Mutations in a nanobody modelled against a bacterial cytidine deaminase

The surface that this nanobody is modelled to cover is a mixed one. Greasy side chains and glycines lie beside charged residues of both signs, so a binder needs nonpolar contact in some places and hydrogen bonds or matched charge in others. The target is a bacterial cytidine deaminase, an enzyme that converts cytidine to uridine. The binder is a single-domain antibody that reaches its target mainly through three loops, CDR1, CDR2 and CDR3.

Target sequence: MHNAAVVGPERAMRAAREAAGRAYAPYSGFRVGAALVTGDGALYSGCNVENASYGLSVCAERNAVGAMVLGGGDRRIEFVAVHSPRAAPCLPCGACRQVLREFGCRAVIVEEGGALRAYPFEEILPNAFGPEDL

Starting nanobody: QVQLVESGGGLVQAGGSLRLSCAASGLRIRFWANGWFRQAPGKEREFVAAIESEGNTYYADSVKGRFTISRDNSKNTQYLQMNSLKPEDTAVYYCAAGPNLALGRAPEIGYWGQGTQVTVSS

Predicted starting complex, target first:
Amino acid sequence: MHNAAVVGPERAMRAAREAAGRAYAPYSGFRVGAALVTGDGALYSGCNVENASYGLSVCAERNAVGAMVLGGGDRRIEFVAVHSPRAAPCLPCGACRQVLREFGCRAVIVEEGGALRAYPFEEILPNAFGPEDL
Amino acid sequence: QVQLVESGGGLVQAGGSLRLSCAASGLRIRFWANGWFRQAPGKEREFVAAIESEGNTYYADSVKGRFTISRDNSKNTQYLQMNSLKPEDTAVYYCAAGPNLALGRAPEIGYWGQGTQVTVSS
């Protein structure tokens, strides 16, 4: 149905927390989970998978995007919830922001001050990260 | 950028009805919690009604049975139908949208309209 309920931010954050618990992070101990909701309301999760070769680690958000693409449905990201038990807020890194931008991500949801907070994606666009901004 | 714009407020006699609208841009309301809060002069902002992305609705006890929250996702607009209005319903009404219903406890986590005045005369 056109007005059918969709997975909302609270359920997405619960999925992100569950995904974080499954993370493979033996080198840093920094577990991250992500859950994204697509424009048709479907939910996809991912967790980080570290590698001893630092450059081969894959962030939670990219793994969630992989699950989304594999799922074969709508590929436009309405929002992504990101969780870490060791950091609040937990925002995507620059590389993950570019991956999320590729699929039109409209917002990032994080935990902040004991509540959920939504950042419009334009506030964290990769082109705002130039060396001149450091 | 996210904007929420209320309309439909005004002066009405007790027992009357008003329908408030809140048009959103910059976010698609079907994915978020949406709600209405009100603030009478000299009082703290109080919760009135909410609808979650999953369709559940919630109402303050003082308005149950008289007010109905709804949304039209195709117009990206939420509504508050207010029936059987009483003078104590007089307030500025604000629409809000955010990731959950904690908007009243942490206003910075959501987006808010500018407010529309509702005045109920006896």

Residues are numbered sequentially along each chain as shown. The surface includes the target's P9, E10 and R11 on a helix, V37, G41, E78, F79, A107 and L116 to P120 on strands, and G39, D40, R76 and R106 in loops. Every structure here is a computed model, and each mutation's effect was judged by comparing how well a structure predictor rated the interfaces; nothing was measured. The starting nanobody had no dependable pose on the target, so its contacts cannot be described.

The first candidate carried L27Q in CDR1 and P99F in CDR3. It scored below the start, which remained the current lead. One mutation swaps a greasy side chain for a polar one, and the other puts a large aromatic ring in place of a proline. Without a reliable pose before or after, the contacts cannot say which one hurt.

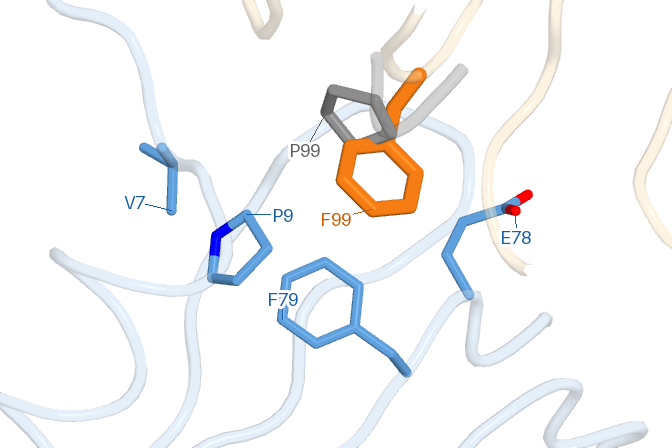
Close-up of P99F, with the old side chain in gray, the new one in orange and the target's V7, P9, E78 and F79 in blue. Throughout, dashed lines are the polar contacts of just the one model drawn; the description keeps to bonds found in a majority of the models.

Next came R28K in CDR1, E54D in CDR2, and P99K and Y111L in CDR3. This candidate was expected to be a weaker binder than the current lead, which stayed in place. R28K and E54D keep their charges, whereas P99K adds one and Y111L removes an aromatic ring. Again no trustworthy pose links any of these changes to the result.

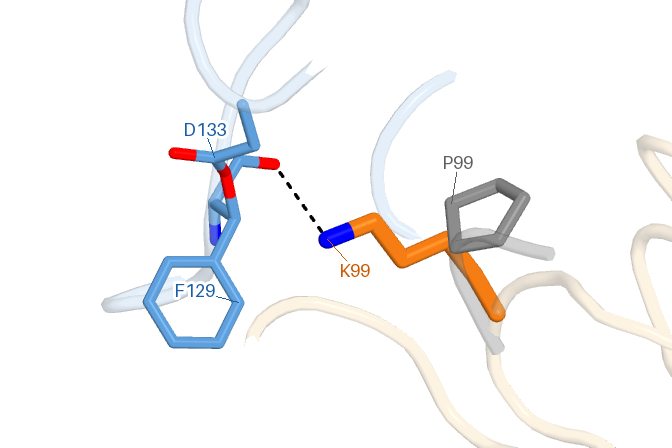
Close-up of P99K with the target's F129 and D133.

The third candidate combined G26Q in CDR1 with S53I in CDR2. It underperformed the current lead in silico and was not carried forward. Both side chains grew, one polar and one greasy, but the placement was too uncertain to show what either met on the target.

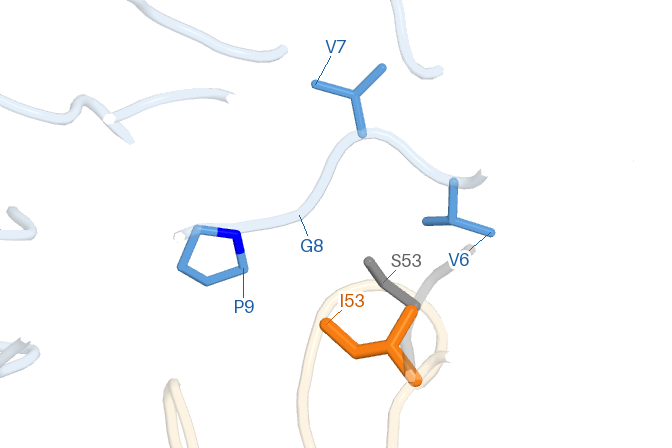
Close-up of S53I with the target's V6, V7, G8 and P9.

L27F and E54A were then tried together. The pair scored below the current lead, so the starting sequence was kept. L27F adds an aromatic ring in CDR1, and E54A strips a negative charge from CDR2. The model gave no firm contacts for either, and the cause stays open.

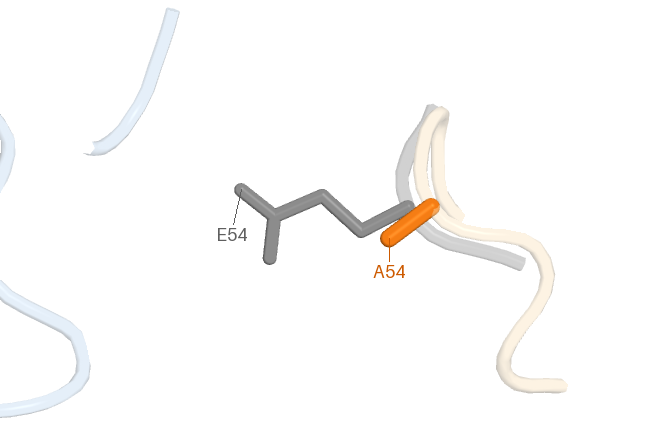
Close-up of E54A, with no target residue close enough to be drawn.

Another candidate held four mutations: R28K and R30S in CDR1, E54Y in CDR2 and P99E in CDR3. Its predicted binding was weaker than the current lead's, and it was dropped. The set removes a positive charge at 30, trades a negative charge for an aromatic ring at 54 and adds an acid at 99. With four changes and no dependable pose, none can be singled out.

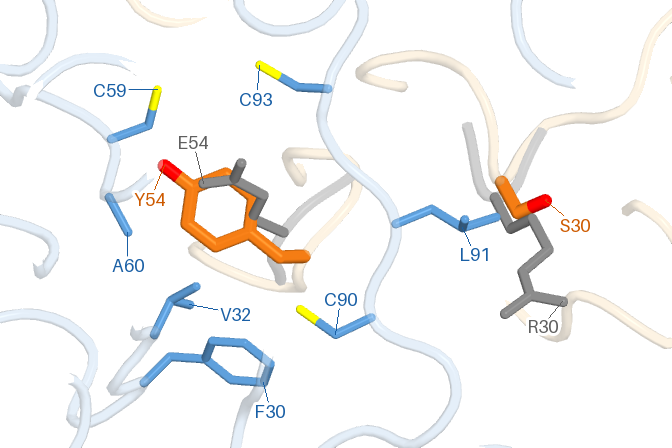
Close-up of E54Y and R30S with the target's F30, V32, C59, A60, C90, L91 and C93.

S53G in CDR2 was paired with E108D in CDR3. The current lead outperformed this candidate in silico and was retained. Both mutations are modest: one removes a small polar side chain, the other shortens an acid while keeping its charge. No reliable contacts explain the drop.

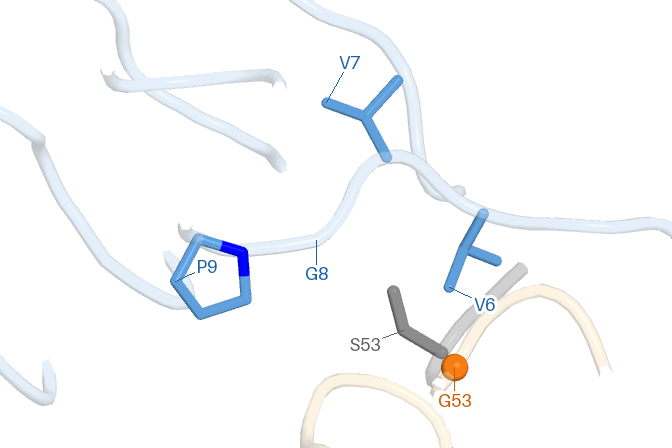
Close-up of S53G with the target's V6, V7, G8 and P9.

The next candidate joined R30A in CDR1 to Y111F in CDR3. It scored level with the current lead, which was left unchanged. R30A removes a long charged side chain, while Y111F loses only a hydroxyl and keeps the ring. The pose was still unsettled, so this says little about what either residue does at the interface.

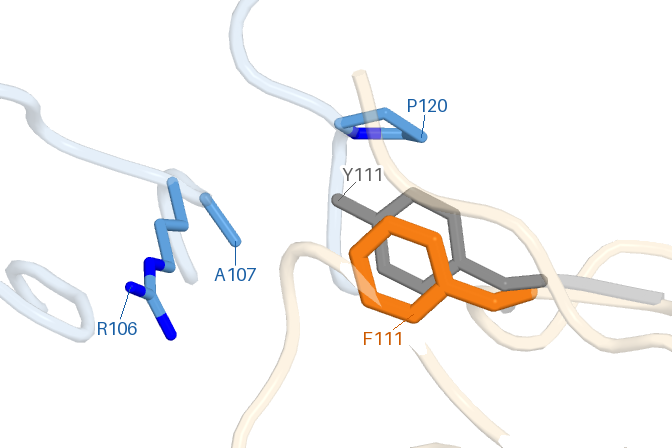
Close-up of Y111F with the target's R106, A107 and P120.

R30Y and F31Y in CDR1, N56S in CDR2 and I109V in CDR3 were tested as a group. The group was expected to bind more weakly than the current lead and was set aside. Two tyrosines side by side make CDR1 more aromatic and less charged, while the other two changes are small. The model offered no firm contacts with which to separate them.

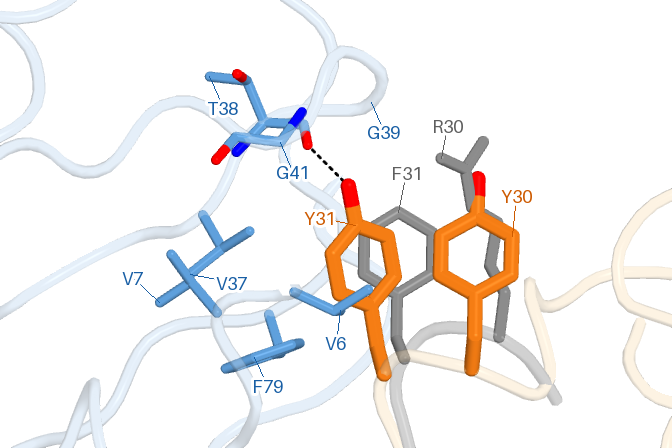
Close-up of F31Y and R30Y with the target's V6, V7, V37, T38, G39, G41 and F79.

Two CDR3 mutations followed, P107N and G110T. This candidate scored far above the start and became the current lead. It also had a pose that could be read: T110 now touched the target's A118 and P120, while N107 had no lasting contact. Threonine gives position 110 a side chain that glycine lacks, which may have helped, but the two mutations were never separated.

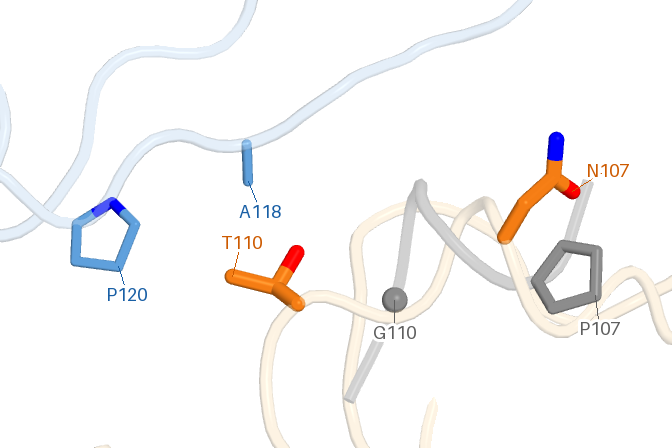
Close-up of G110T and P107N with the target's A118 and P120.

On that background, P99A and Y111F were made together in CDR3. The candidate scored below the current lead and was not kept. P99 had rested against the target's P9, L116, R117 and A118; A99 kept only P9 and L116. F111 still lay against P120, as Y111 had. Some hydrogen bonds appeared elsewhere, including one from W32 to E78, so the contacts point both ways. The smaller side chain at 99 may have cost some contact.

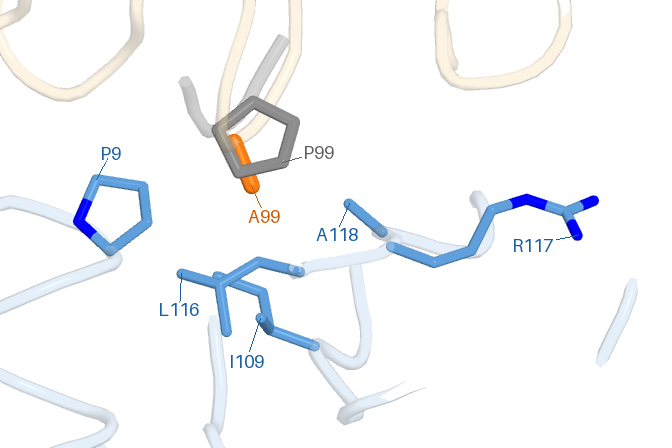
Close-up of P99A with the target's P9, I109, L116, R117 and A118.

Four mutations came next: L27Y, E54Q, R105Y and T110S. This candidate fell far below the current lead, which was kept, and its pose was no longer dependable. In the lead, E54 had paired its charge with the target's R11, and T110 had touched A118 and P120; L27 made only slight contact with R106, and R105 none that lasted. Glutamine cannot form that charge pair, a possible part of the loss, though the four changes cannot be untangled.

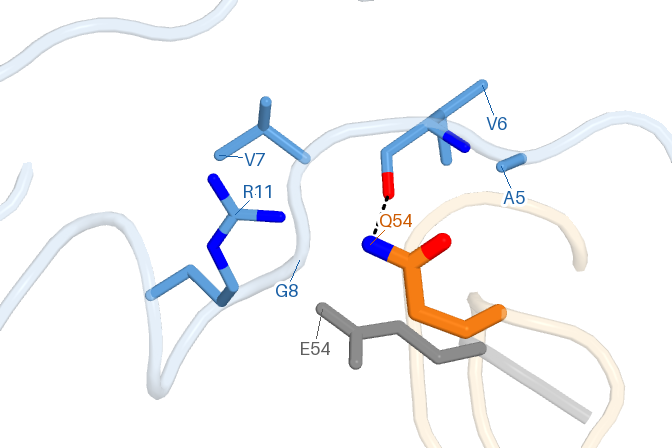
Close-up of E54Q with the target's A5, V6, V7, G8 and R11.

The following candidate changed two CDR1 residues, R28T and F31L. It outperformed the current lead in silico and replaced it. R28 had formed a salt bridge with the target's E78 but also sat near R76, another positive charge. T28 instead made hydrogen bonds to R76, E78 and R106. L31 kept contact with V37, G39 and E78 but gave up V6, G41 and F79, which F31 had reached. Relief of the like-charge clash at 28 is a plausible reason, though the mutations came as a pair.

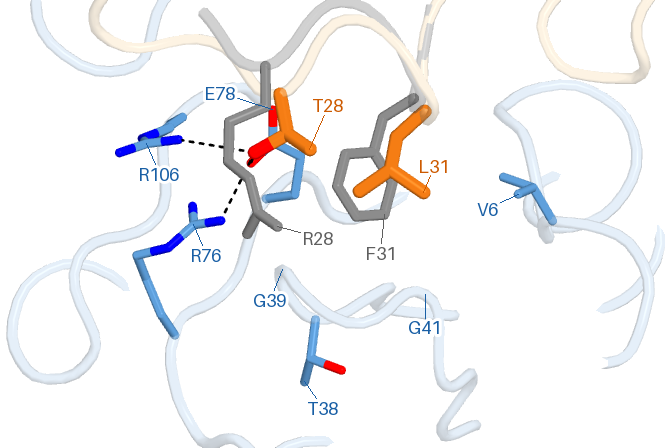
Close-up of F31L and R28T with the target's V6, T38, G39, G41, R76, E78 and R106.

P99A, L103S, I109V and Y111F, all in CDR3, were then added. The candidate scored above the current lead and took its place. A99 touched only P9, and F111 stayed against P120; positions 103 and 109 had no lasting contact before or after. In CDR1, L27 now lay against R106 and L31 regained G41, while E54 lost its salt bridge with R11 and N100 its hydrogen bond to E10. These mixed changes do not clearly explain the gain.

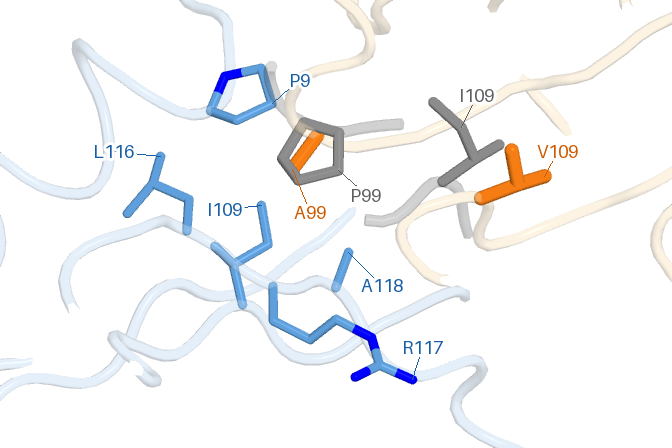
Close-up of P99A and I109V with the target's P9, I109, L116, R117 and A118.

R30F in CDR1 was combined with N100D, T110D and F111Y in CDR3. The result was far weaker predicted binding, and the current lead stood. F30 lost the hydrogen bond that R30 had made to the backbone of D40 and touched V6 instead. D110 gained a salt bridge with R117, and Y111 still met P120. D100, however, lay close to E10, and repulsion between the two acids may have contributed.

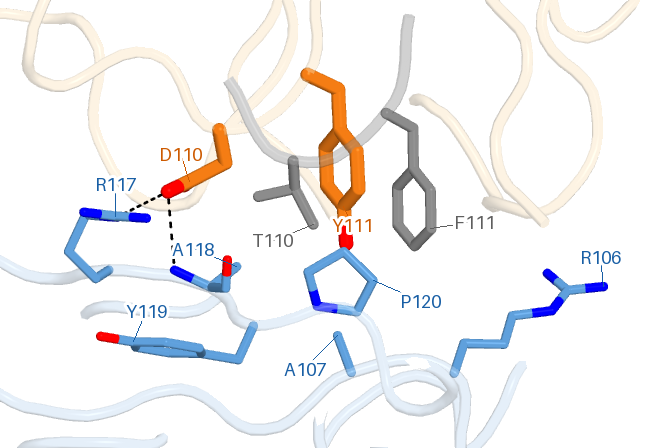
Close-up of T110D and F111Y with the target's R106, A107, R117, A118, Y119 and P120.

N56S and N107S were tried as a pair. The score was about the same as the current lead's, and the lead was not replaced. Position 56 had no lasting contact with either residue, and position 107 came only marginally near R117 in both forms. Swapping one small polar side chain for another at such places would be expected to matter little.

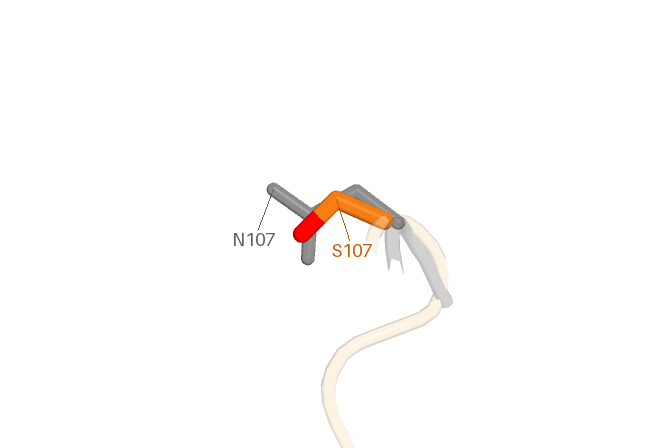
Close-up of N107S, with no target residue close enough to be drawn.

G26Q and W32F, both in CDR1, were made together. This candidate was expected to be a weaker binder than the current lead and was not adopted. Q26 added a side-chain hydrogen bond to R106 beside the backbone one already there. F32 kept its contact with F79 and A107 but lost W32's contacts with A118 and E78, including a hydrogen bond to E78. Phenylalanine has no side-chain group able to hydrogen bond, which may account for part of the drop.

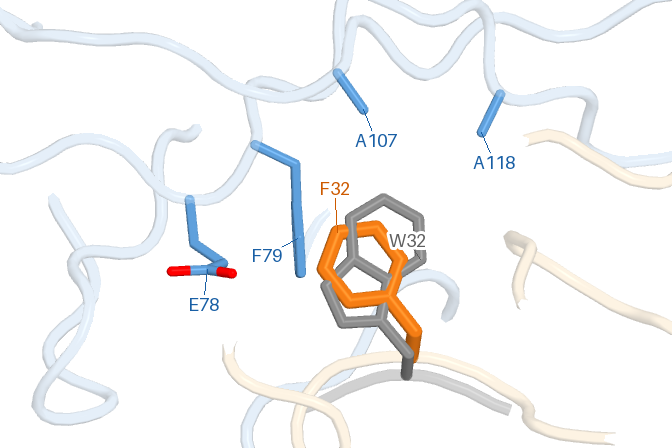
Close-up of W32F with the target's E78, F79, A107 and A118.

The best design overall was therefore the one that added P99A, L103S, I109V and Y111F to P107N, G110T, R28T and F31L. It scored far above the start, with moderate confidence in its predicted interface.

Best design: QVQLVESGGGLVQAGGSLRLSCAASGLTIRLWANGWFRQAPGKEREFVAAIESEGNTYYADSVKGRFTISRDNSKNTQYLQMNSLKPEDTAVYYCAAGANLASGRANEVTFWGQGTQVTVSS

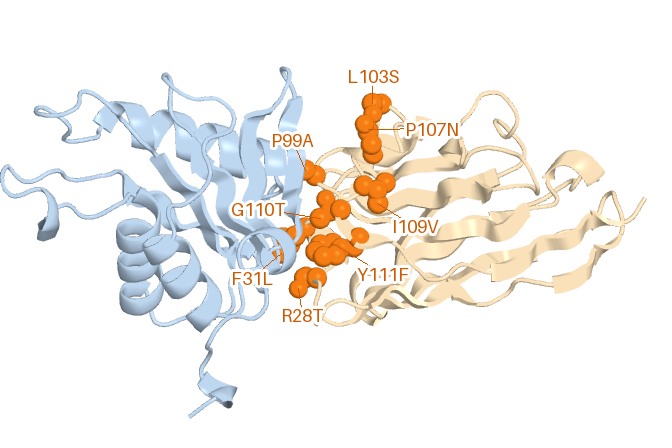
The whole final complex, with the target in pale blue, the binder in pale orange and the side chains that differ from the start as orange spheres.

For this target, the predictions favor a binder that works through CDR1 and the two ends of CDR3. In CDR1, they favor tryptophan at 32, which combines broad nonpolar contact with a hydrogen bond to the target's E78. They also favor a small polar residue at 28, between R76 and E78, and a greasy one at 31, although T28 and L31 were only tested together. Leucine at 27 and glycine at 26 are worth keeping, since every candidate that replaced either one scored lower, always alongside other changes. R30 reaches the backbone of D40, but its own importance was never isolated.

In CDR3, threonine at 110 suits the patch around A118 and P120; serine and aspartate there appeared only in much weaker combinations. An aromatic ring at 111 fits against P120, with or without tyrosine's hydroxyl. Alanine at 99 was part of one weaker and one stronger candidate, so its value seems to depend on the mutations around it. Positions 56 and 107 tolerate small polar changes.

The predictions advise against placing an acid at 100, near the target's E10, though that rests on one crowded combination. Replacing E54 never accompanied a gain, yet the best design does without its salt bridge to R11, so that charge pair looks helpful at most, not essential.